Designing an antibody Fv against yeast LST7

This site on Protein LST7 from Saccharomyces cerevisiae poses a mixed chemical problem. Exposed hydrophobic side chains lie among acidic loops, basic helix residues and a strand with backbone groups available for pairing. A binder has to cover the greasy parts while compensating the polar groups for the water they lose.

Target sequence: MSSTVISLAHFCDKHGPRIISVTQSAEKGTLGEELLVPDYPTESYCESCLLQFPEESTRSMRCFIEDVPFITTQYSSIRYQLLNSIIKRAFSEETMIYDNMPFIFFDDLRGLNLVIGFKLYDENARGNERRYCFILTVDSRSHDDSMKMLSEHWNFIIGGFDKMIAYIKNIHKSEFLGKNKTVENNLETLNNNAFIGSYLRANKSKFGRNLVSLTDDKFLFVRIHKWNSFLLHTVMNENKLP

Starting Fv: VH: QITLKESGPTLVKPTQTLTLTCTFSGFSLSVSGVAVSWIRQPPGKALEWLALIYWDDSKYYNPSLKSRLTVTKDTSKNQVVLTMTNMDPVDTATYYCARLEDYTYFDSWGQGTLVTVSS VL: DIQMTQSPSSLSTSVGDRVTITCRASQGISSYLAWYQQKPGKAPKLLIYEASSLESGVASRFSGSGSGTDFTFTISSLQPEDVATYFCQQFYSYPRTFGQGTKLEIK

All structures and binding effects described here were inferred by computation, and none was measured. Numbering is sequential along each chain. Binder residues are marked VH or VL, and unmarked residues belong to LST7. Each variant was built on and compared with the template, meaning the best design up to that point.

The first variant made four VH replacements: S to N at position 58, Y to K at 60, D to E at 102 and Y to V at 103. Computed binding went down. In the template, VH Y60 hydrogen-bonded to E55, VH D102 formed a salt bridge with K226, and VH Y103 lay against F53, P54, E55, F219 and V222. Losing two aromatic rings plausibly cost packing, but the variant could not be placed reliably and no single replacement could be blamed.

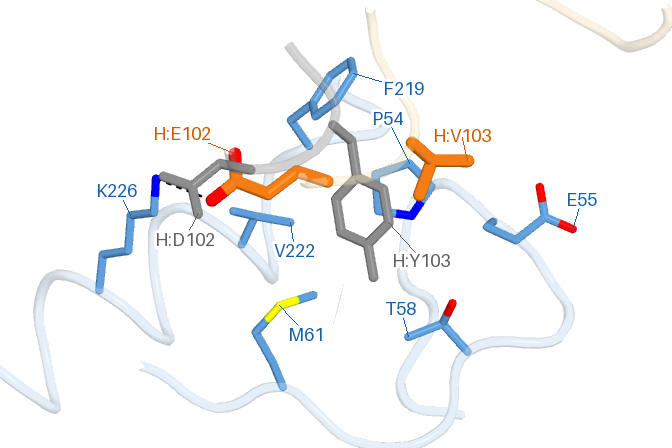
VH Y to V at 103 and D to E at 102 near target E55, F219, V222 and K226, with old side chains gray, new ones orange and target residues blue. These views use one predicted model apiece and draw its polar contacts as dashes; the discussion ignores those that don't recur across predictions.

Next came V to T at VH position 31, in CDR-H1. This variant was less likely to bind, by the model. The valine had rested against F64, and threonine trades one methyl for a hydroxyl, but there was no dependable structure to show what that did.

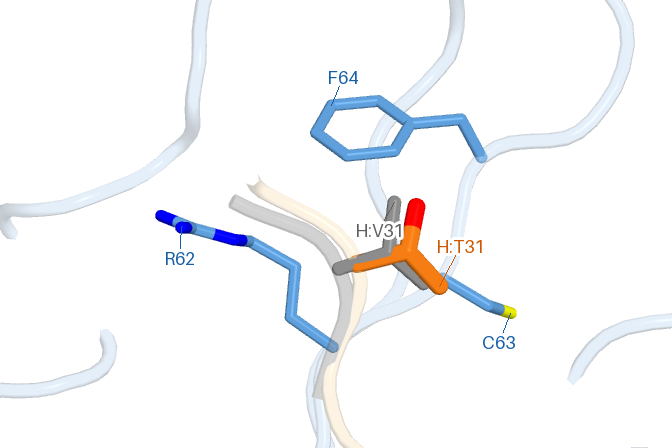
VH V to T at 31, with target R62, C63 and F64.

V to T at VH position 31 was then combined with three CDR-H2 replacements: L to S at 52, S to N at 58 and Y to N at 61. The modelled interface improved greatly, and this became the template. VH T31 only grazed R62 and F64, VH N58 brushed S57 where the serine had brushed E55, and the other two positions made no lasting contact. Elsewhere, VH S30 gained packing against F64, VL Y94 met E55 and VL R96 formed a salt bridge with it, while VH W55 left T58. Since the threonine had lost on its own, the benefit probably depended on its companions, perhaps through a shift in how the loops sat.

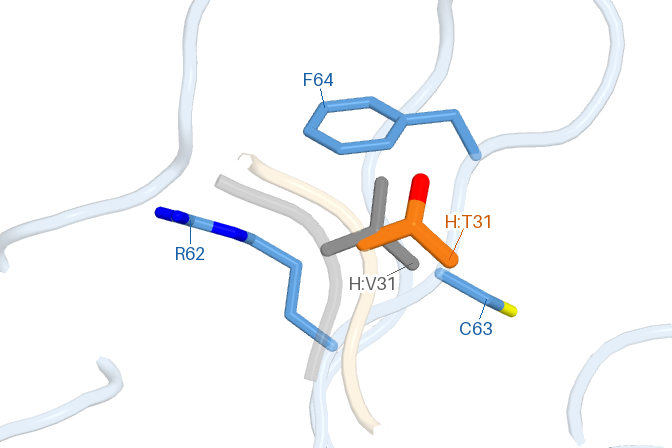
VH V to T at 31 beside target R62, C63 and F64.

The following variant changed N to S at VH position 58 and Y to F at VH 103. It was expected to be a much weaker binder. VH Y103, in CDR-H3, had covered P54, E55, F219 and V222. Phenylalanine keeps the ring, so the hydroxyl may matter at this partly polar patch, although the second replacement and an uncertain pose left that unproven.

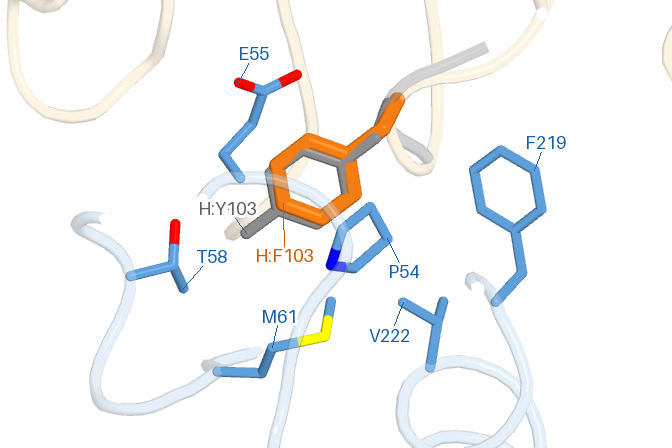
VH Y to F at 103 among target P54, E55, F219 and V222.

Pairing A to Y at VH position 35 with N to S at VH 58 sent computed binding sharply down. VH A35 had no steady contact with LST7, and VH N58 only a marginal one. A large ring at the base of CDR-H1 might have crowded the neighbouring loops, but no trustworthy pose was available to check.

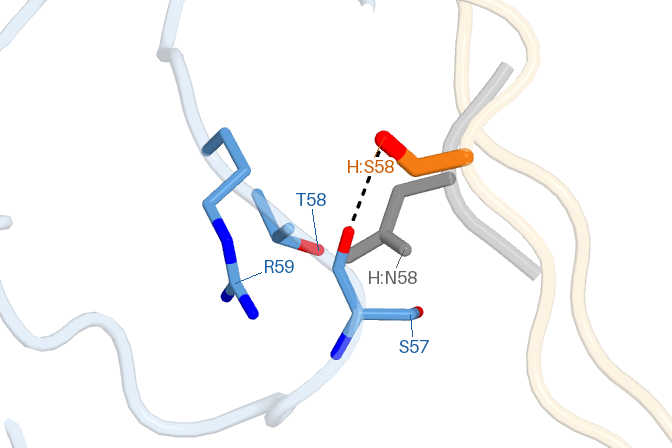
VH N to S at 58 near target S57, T58 and R59, with the old binder overlaid on the new pose.

Another variant carried A to R at VH position 35, D to S at VH 56 and N to S at VH 58. The modelled interface deteriorated severely. VH D56 had hydrogen-bonded to S57, and the new contacts could not be assigned with confidence. Losing that carboxylate, or forcing a long charged side chain into an alanine's space, could each have contributed.

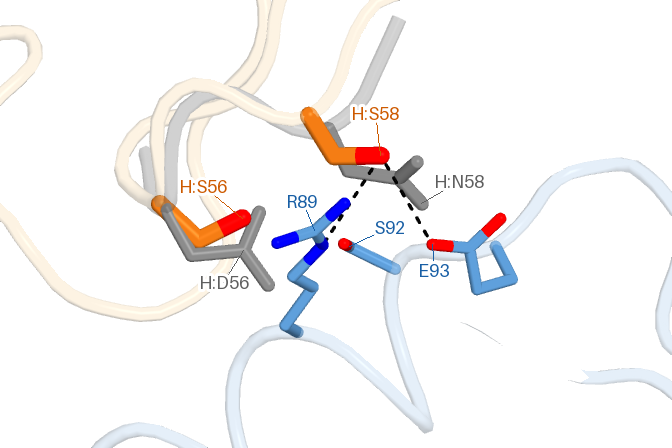
VH N to S at 58 and D to S at 56 near target R89, S92 and E93, with the old binder overlaid on the new pose.

Both chains then changed, with N to Q at VH position 58, Y to I at VH 103, S to Y at VL 93 and R to N at VL 96. By the model, this Fv was far less likely to bind. It gave up the VH Y103 ring and the VL R96 charge that had paired with E55. Those seemed likelier causes than VH N58 or VL S93, which had only skimmed S57 and K218 respectively, but the new placement was unreliable.

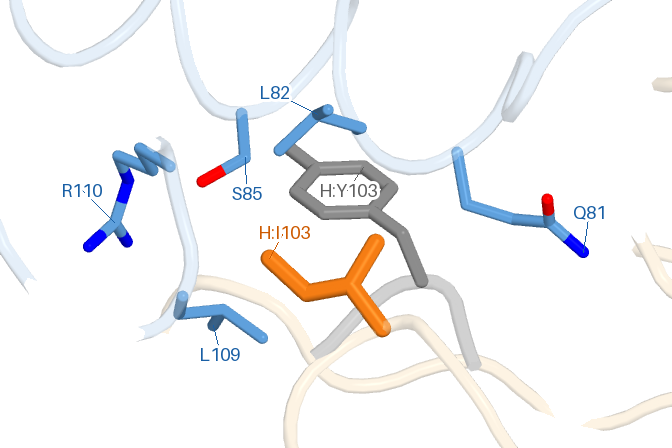
VH Y to I at 103 near target Q81, L82, S85, L109 and R110, with the old binder overlaid on the new pose.

The next set, all in VH, was S to L at position 30, A to S at 35, N to S at 58 and N to Y at 61. Computed binding went up, and all four were carried forward. VH L30 kept the serine's backbone hydrogen bond to R62 and its contact with F64, where a larger hydrocarbon side chain plausibly fitted better. The other three made little or no contact before or after. Serine at VH 58 was evidently acceptable here, which shifted suspicion for the earlier losses toward the replacements that had accompanied it.

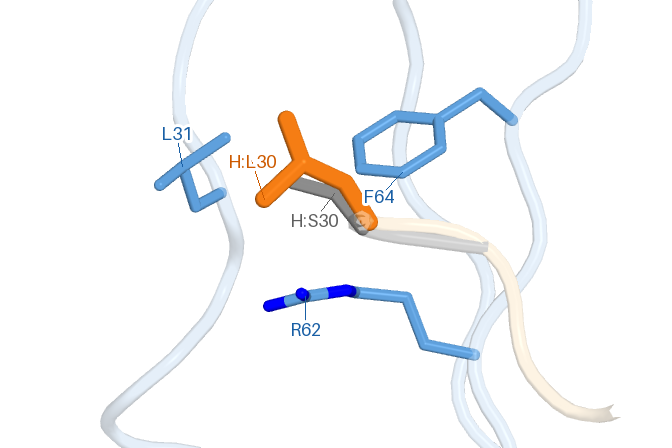
VH S to L at 30, with target L31, R62 and F64.

A variant with T to Q at VH position 104 and S to N at VL 30 was expected to be a stronger binder, and it became the template. VH Q104 lay against F219, as the threonine had. VL N30, in CDR-L1, hydrogen-bonded to the backbone of D216, whereas the shorter serine had made no steady contact. VH E101 also gained a salt bridge to K226. The added polar contacts could explain the gain, though neither replacement was tested alone.

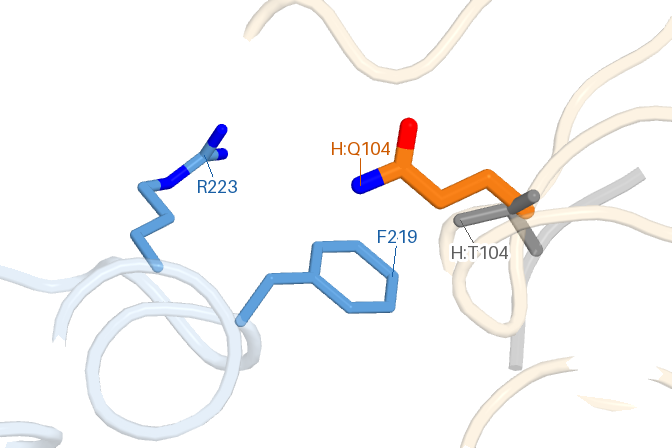
VH T to Q at 104 beside target F219 and R223.

Changing L to R at VH position 30 left computed binding about level, so the template stayed. Arginine kept the backbone bond to R62 and the contact with F64 and also reached L31, while VH Y103 gained a hydrogen bond to T58. The arginine's aliphatic stem probably stood in for leucine.

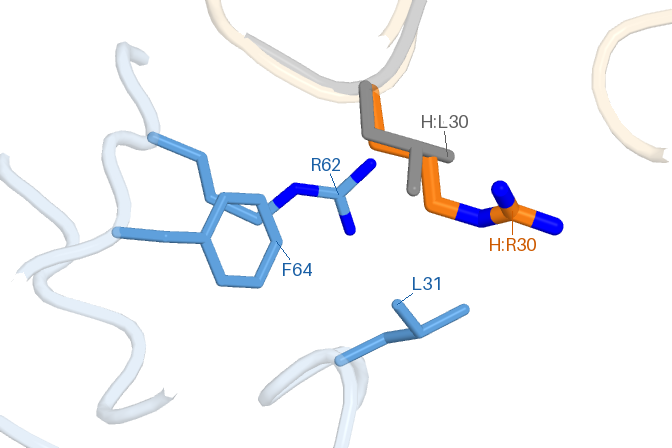
VH L to R at 30, with target L31, R62 and F64.

With L to R at VH position 30 plus D to E at VH 56, the Fv was about as likely to bind, by the model, and was not kept. The arginine behaved as before. The longer glutamate hydrogen-bonded to S57 and pressed against T58, which aspartate had only grazed. VL R96 gained a salt bridge to E55, but VL Y32 lost its hydrogen bond to D217, possibly offsetting the gains.

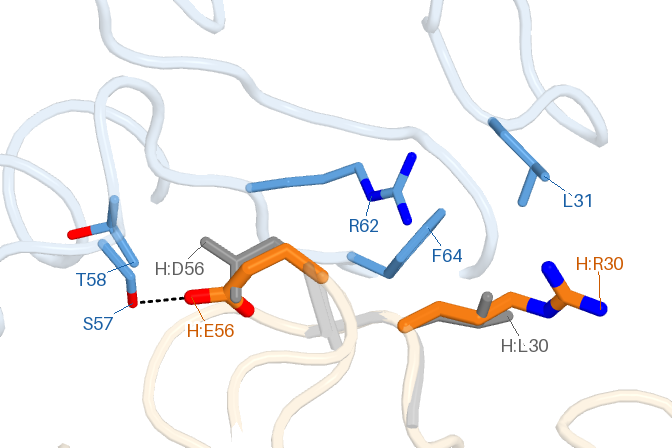
VH L to R at 30 and D to E at 56, with target L31, S57, T58, R62 and F64.

L to R at VH position 30 was also paired with Y to N at VH 61. The modelled interface was essentially no better or worse, and the template stood. The arginine again met L31, R62 and F64, and VH Y103 picked up S57. Neither residue at VH 61 steadily touched the target, consistent with a tolerant position.

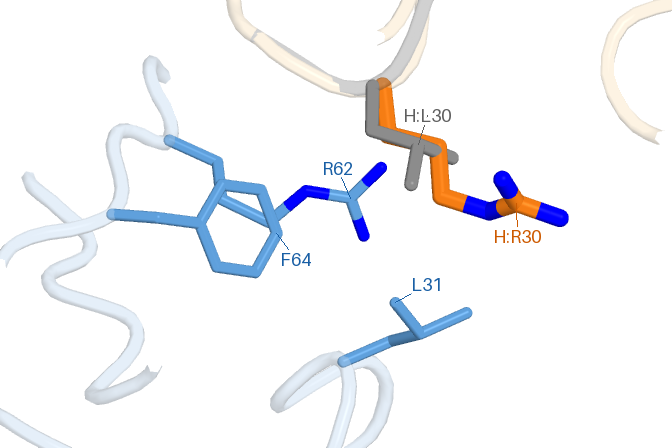
VH L to R at 30 near target L31, R62 and F64.

Three VH replacements followed: L to R at position 30, S to K at 58 and Y to R at 60. This was expected to be a comparable binder and was not adopted. VH R30 held the R62 and F64 contacts, VH K58 hydrogen-bonded to S57, and VH R60 replaced the tyrosine's hydrogen bond and packing at E55 with a salt bridge. VH Y54 also engaged E55, while VL Y32 lost its bond to D217. Positive charge suits this acidic loop, but desolvation may have consumed the benefit.

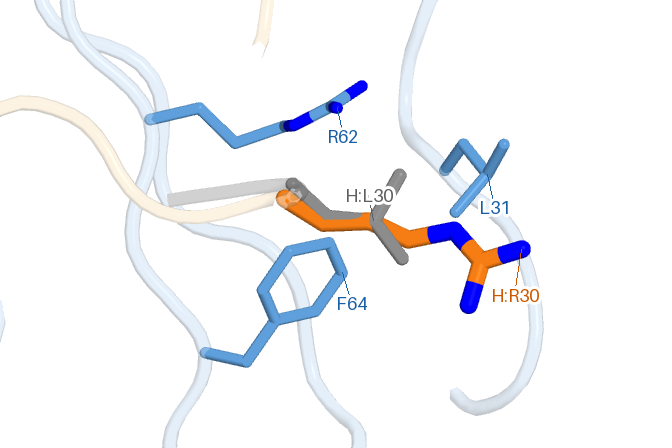
VH L to R at 30 alongside target L31, R62 and F64.

Replacing D with E at VH position 102 left computed binding roughly unchanged, and the aspartate stayed. Both acids lay against K226 and formed a salt bridge with it. New bonds to S57 and E55 came with the loss of those from VH E101 to K226 and VL Y32 to D217. This suggested that the same replacement had not driven the first variant's loss, although the template differed.

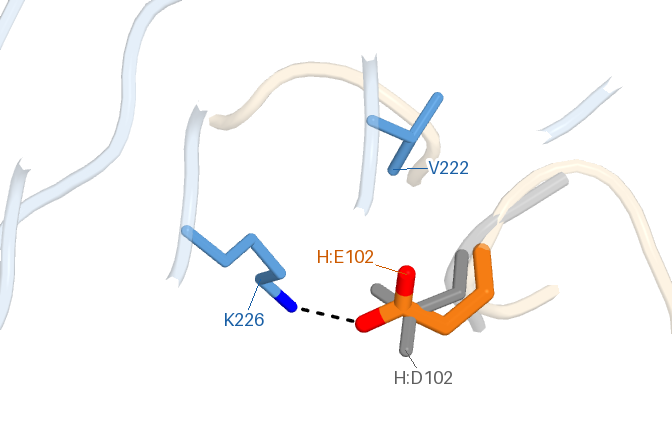
VH D to E at 102, with target V222 and K226.

The best design overall was the template from the ninth variant, predicted to bind far better than the start and with a confidently modelled interface. It carried S to L at 30, V to T at 31, A to S at 35, L to S at 52 and T to Q at 104 in VH, and S to N at 30 in VL.

Final Fv: VH: QITLKESGPTLVKPTQTLTLTCTFSGFSLLTSGVSVSWIRQPPGKALEWLASIYWDDSKYYNPSLKSRLTVTKDTSKNQVVLTMTNMDPVDTATYYCARLEDYQYFDSWGQGTLVTVSS VL: DIQMTQSPSSLSTSVGDRVTITCRASQGINSYLAWYQQKPGKAPKLLIYEASSLESGVASRFSGSGSGTDFTFTISSLQPEDVATYFCQQFYSYPRTFGQGTKLEIK

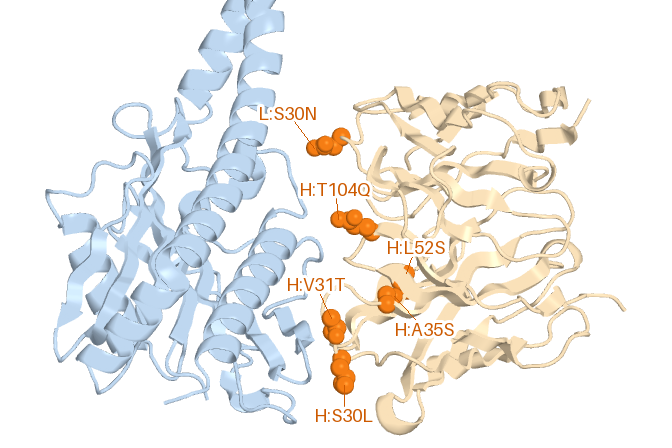
The final complex, with LST7 pale blue, the Fv pale orange and side chains that differ from the start as orange spheres.

For this target, the predictions favored enclosing F219 with VH Y103, VH Q104, VL Y32 and VL F91, then supplying polar partners around that centre. These were acids at VH 101 and 102 for K226, VL E50 for R223, an amide at VL 30 for the D216 backbone, and tyrosine or arginine at VH 60 for E55. Along the strand, they favored backbone bonds from VH 30 and 32 to R62, with leucine or arginine at VH 30 against F64. They disfavored every variant that replaced VH Y103 or put a bulky residue at VH 35, although those changes always came with others. Extra positive charge or reach toward the E55 to T58 loop brought no clear predicted gain.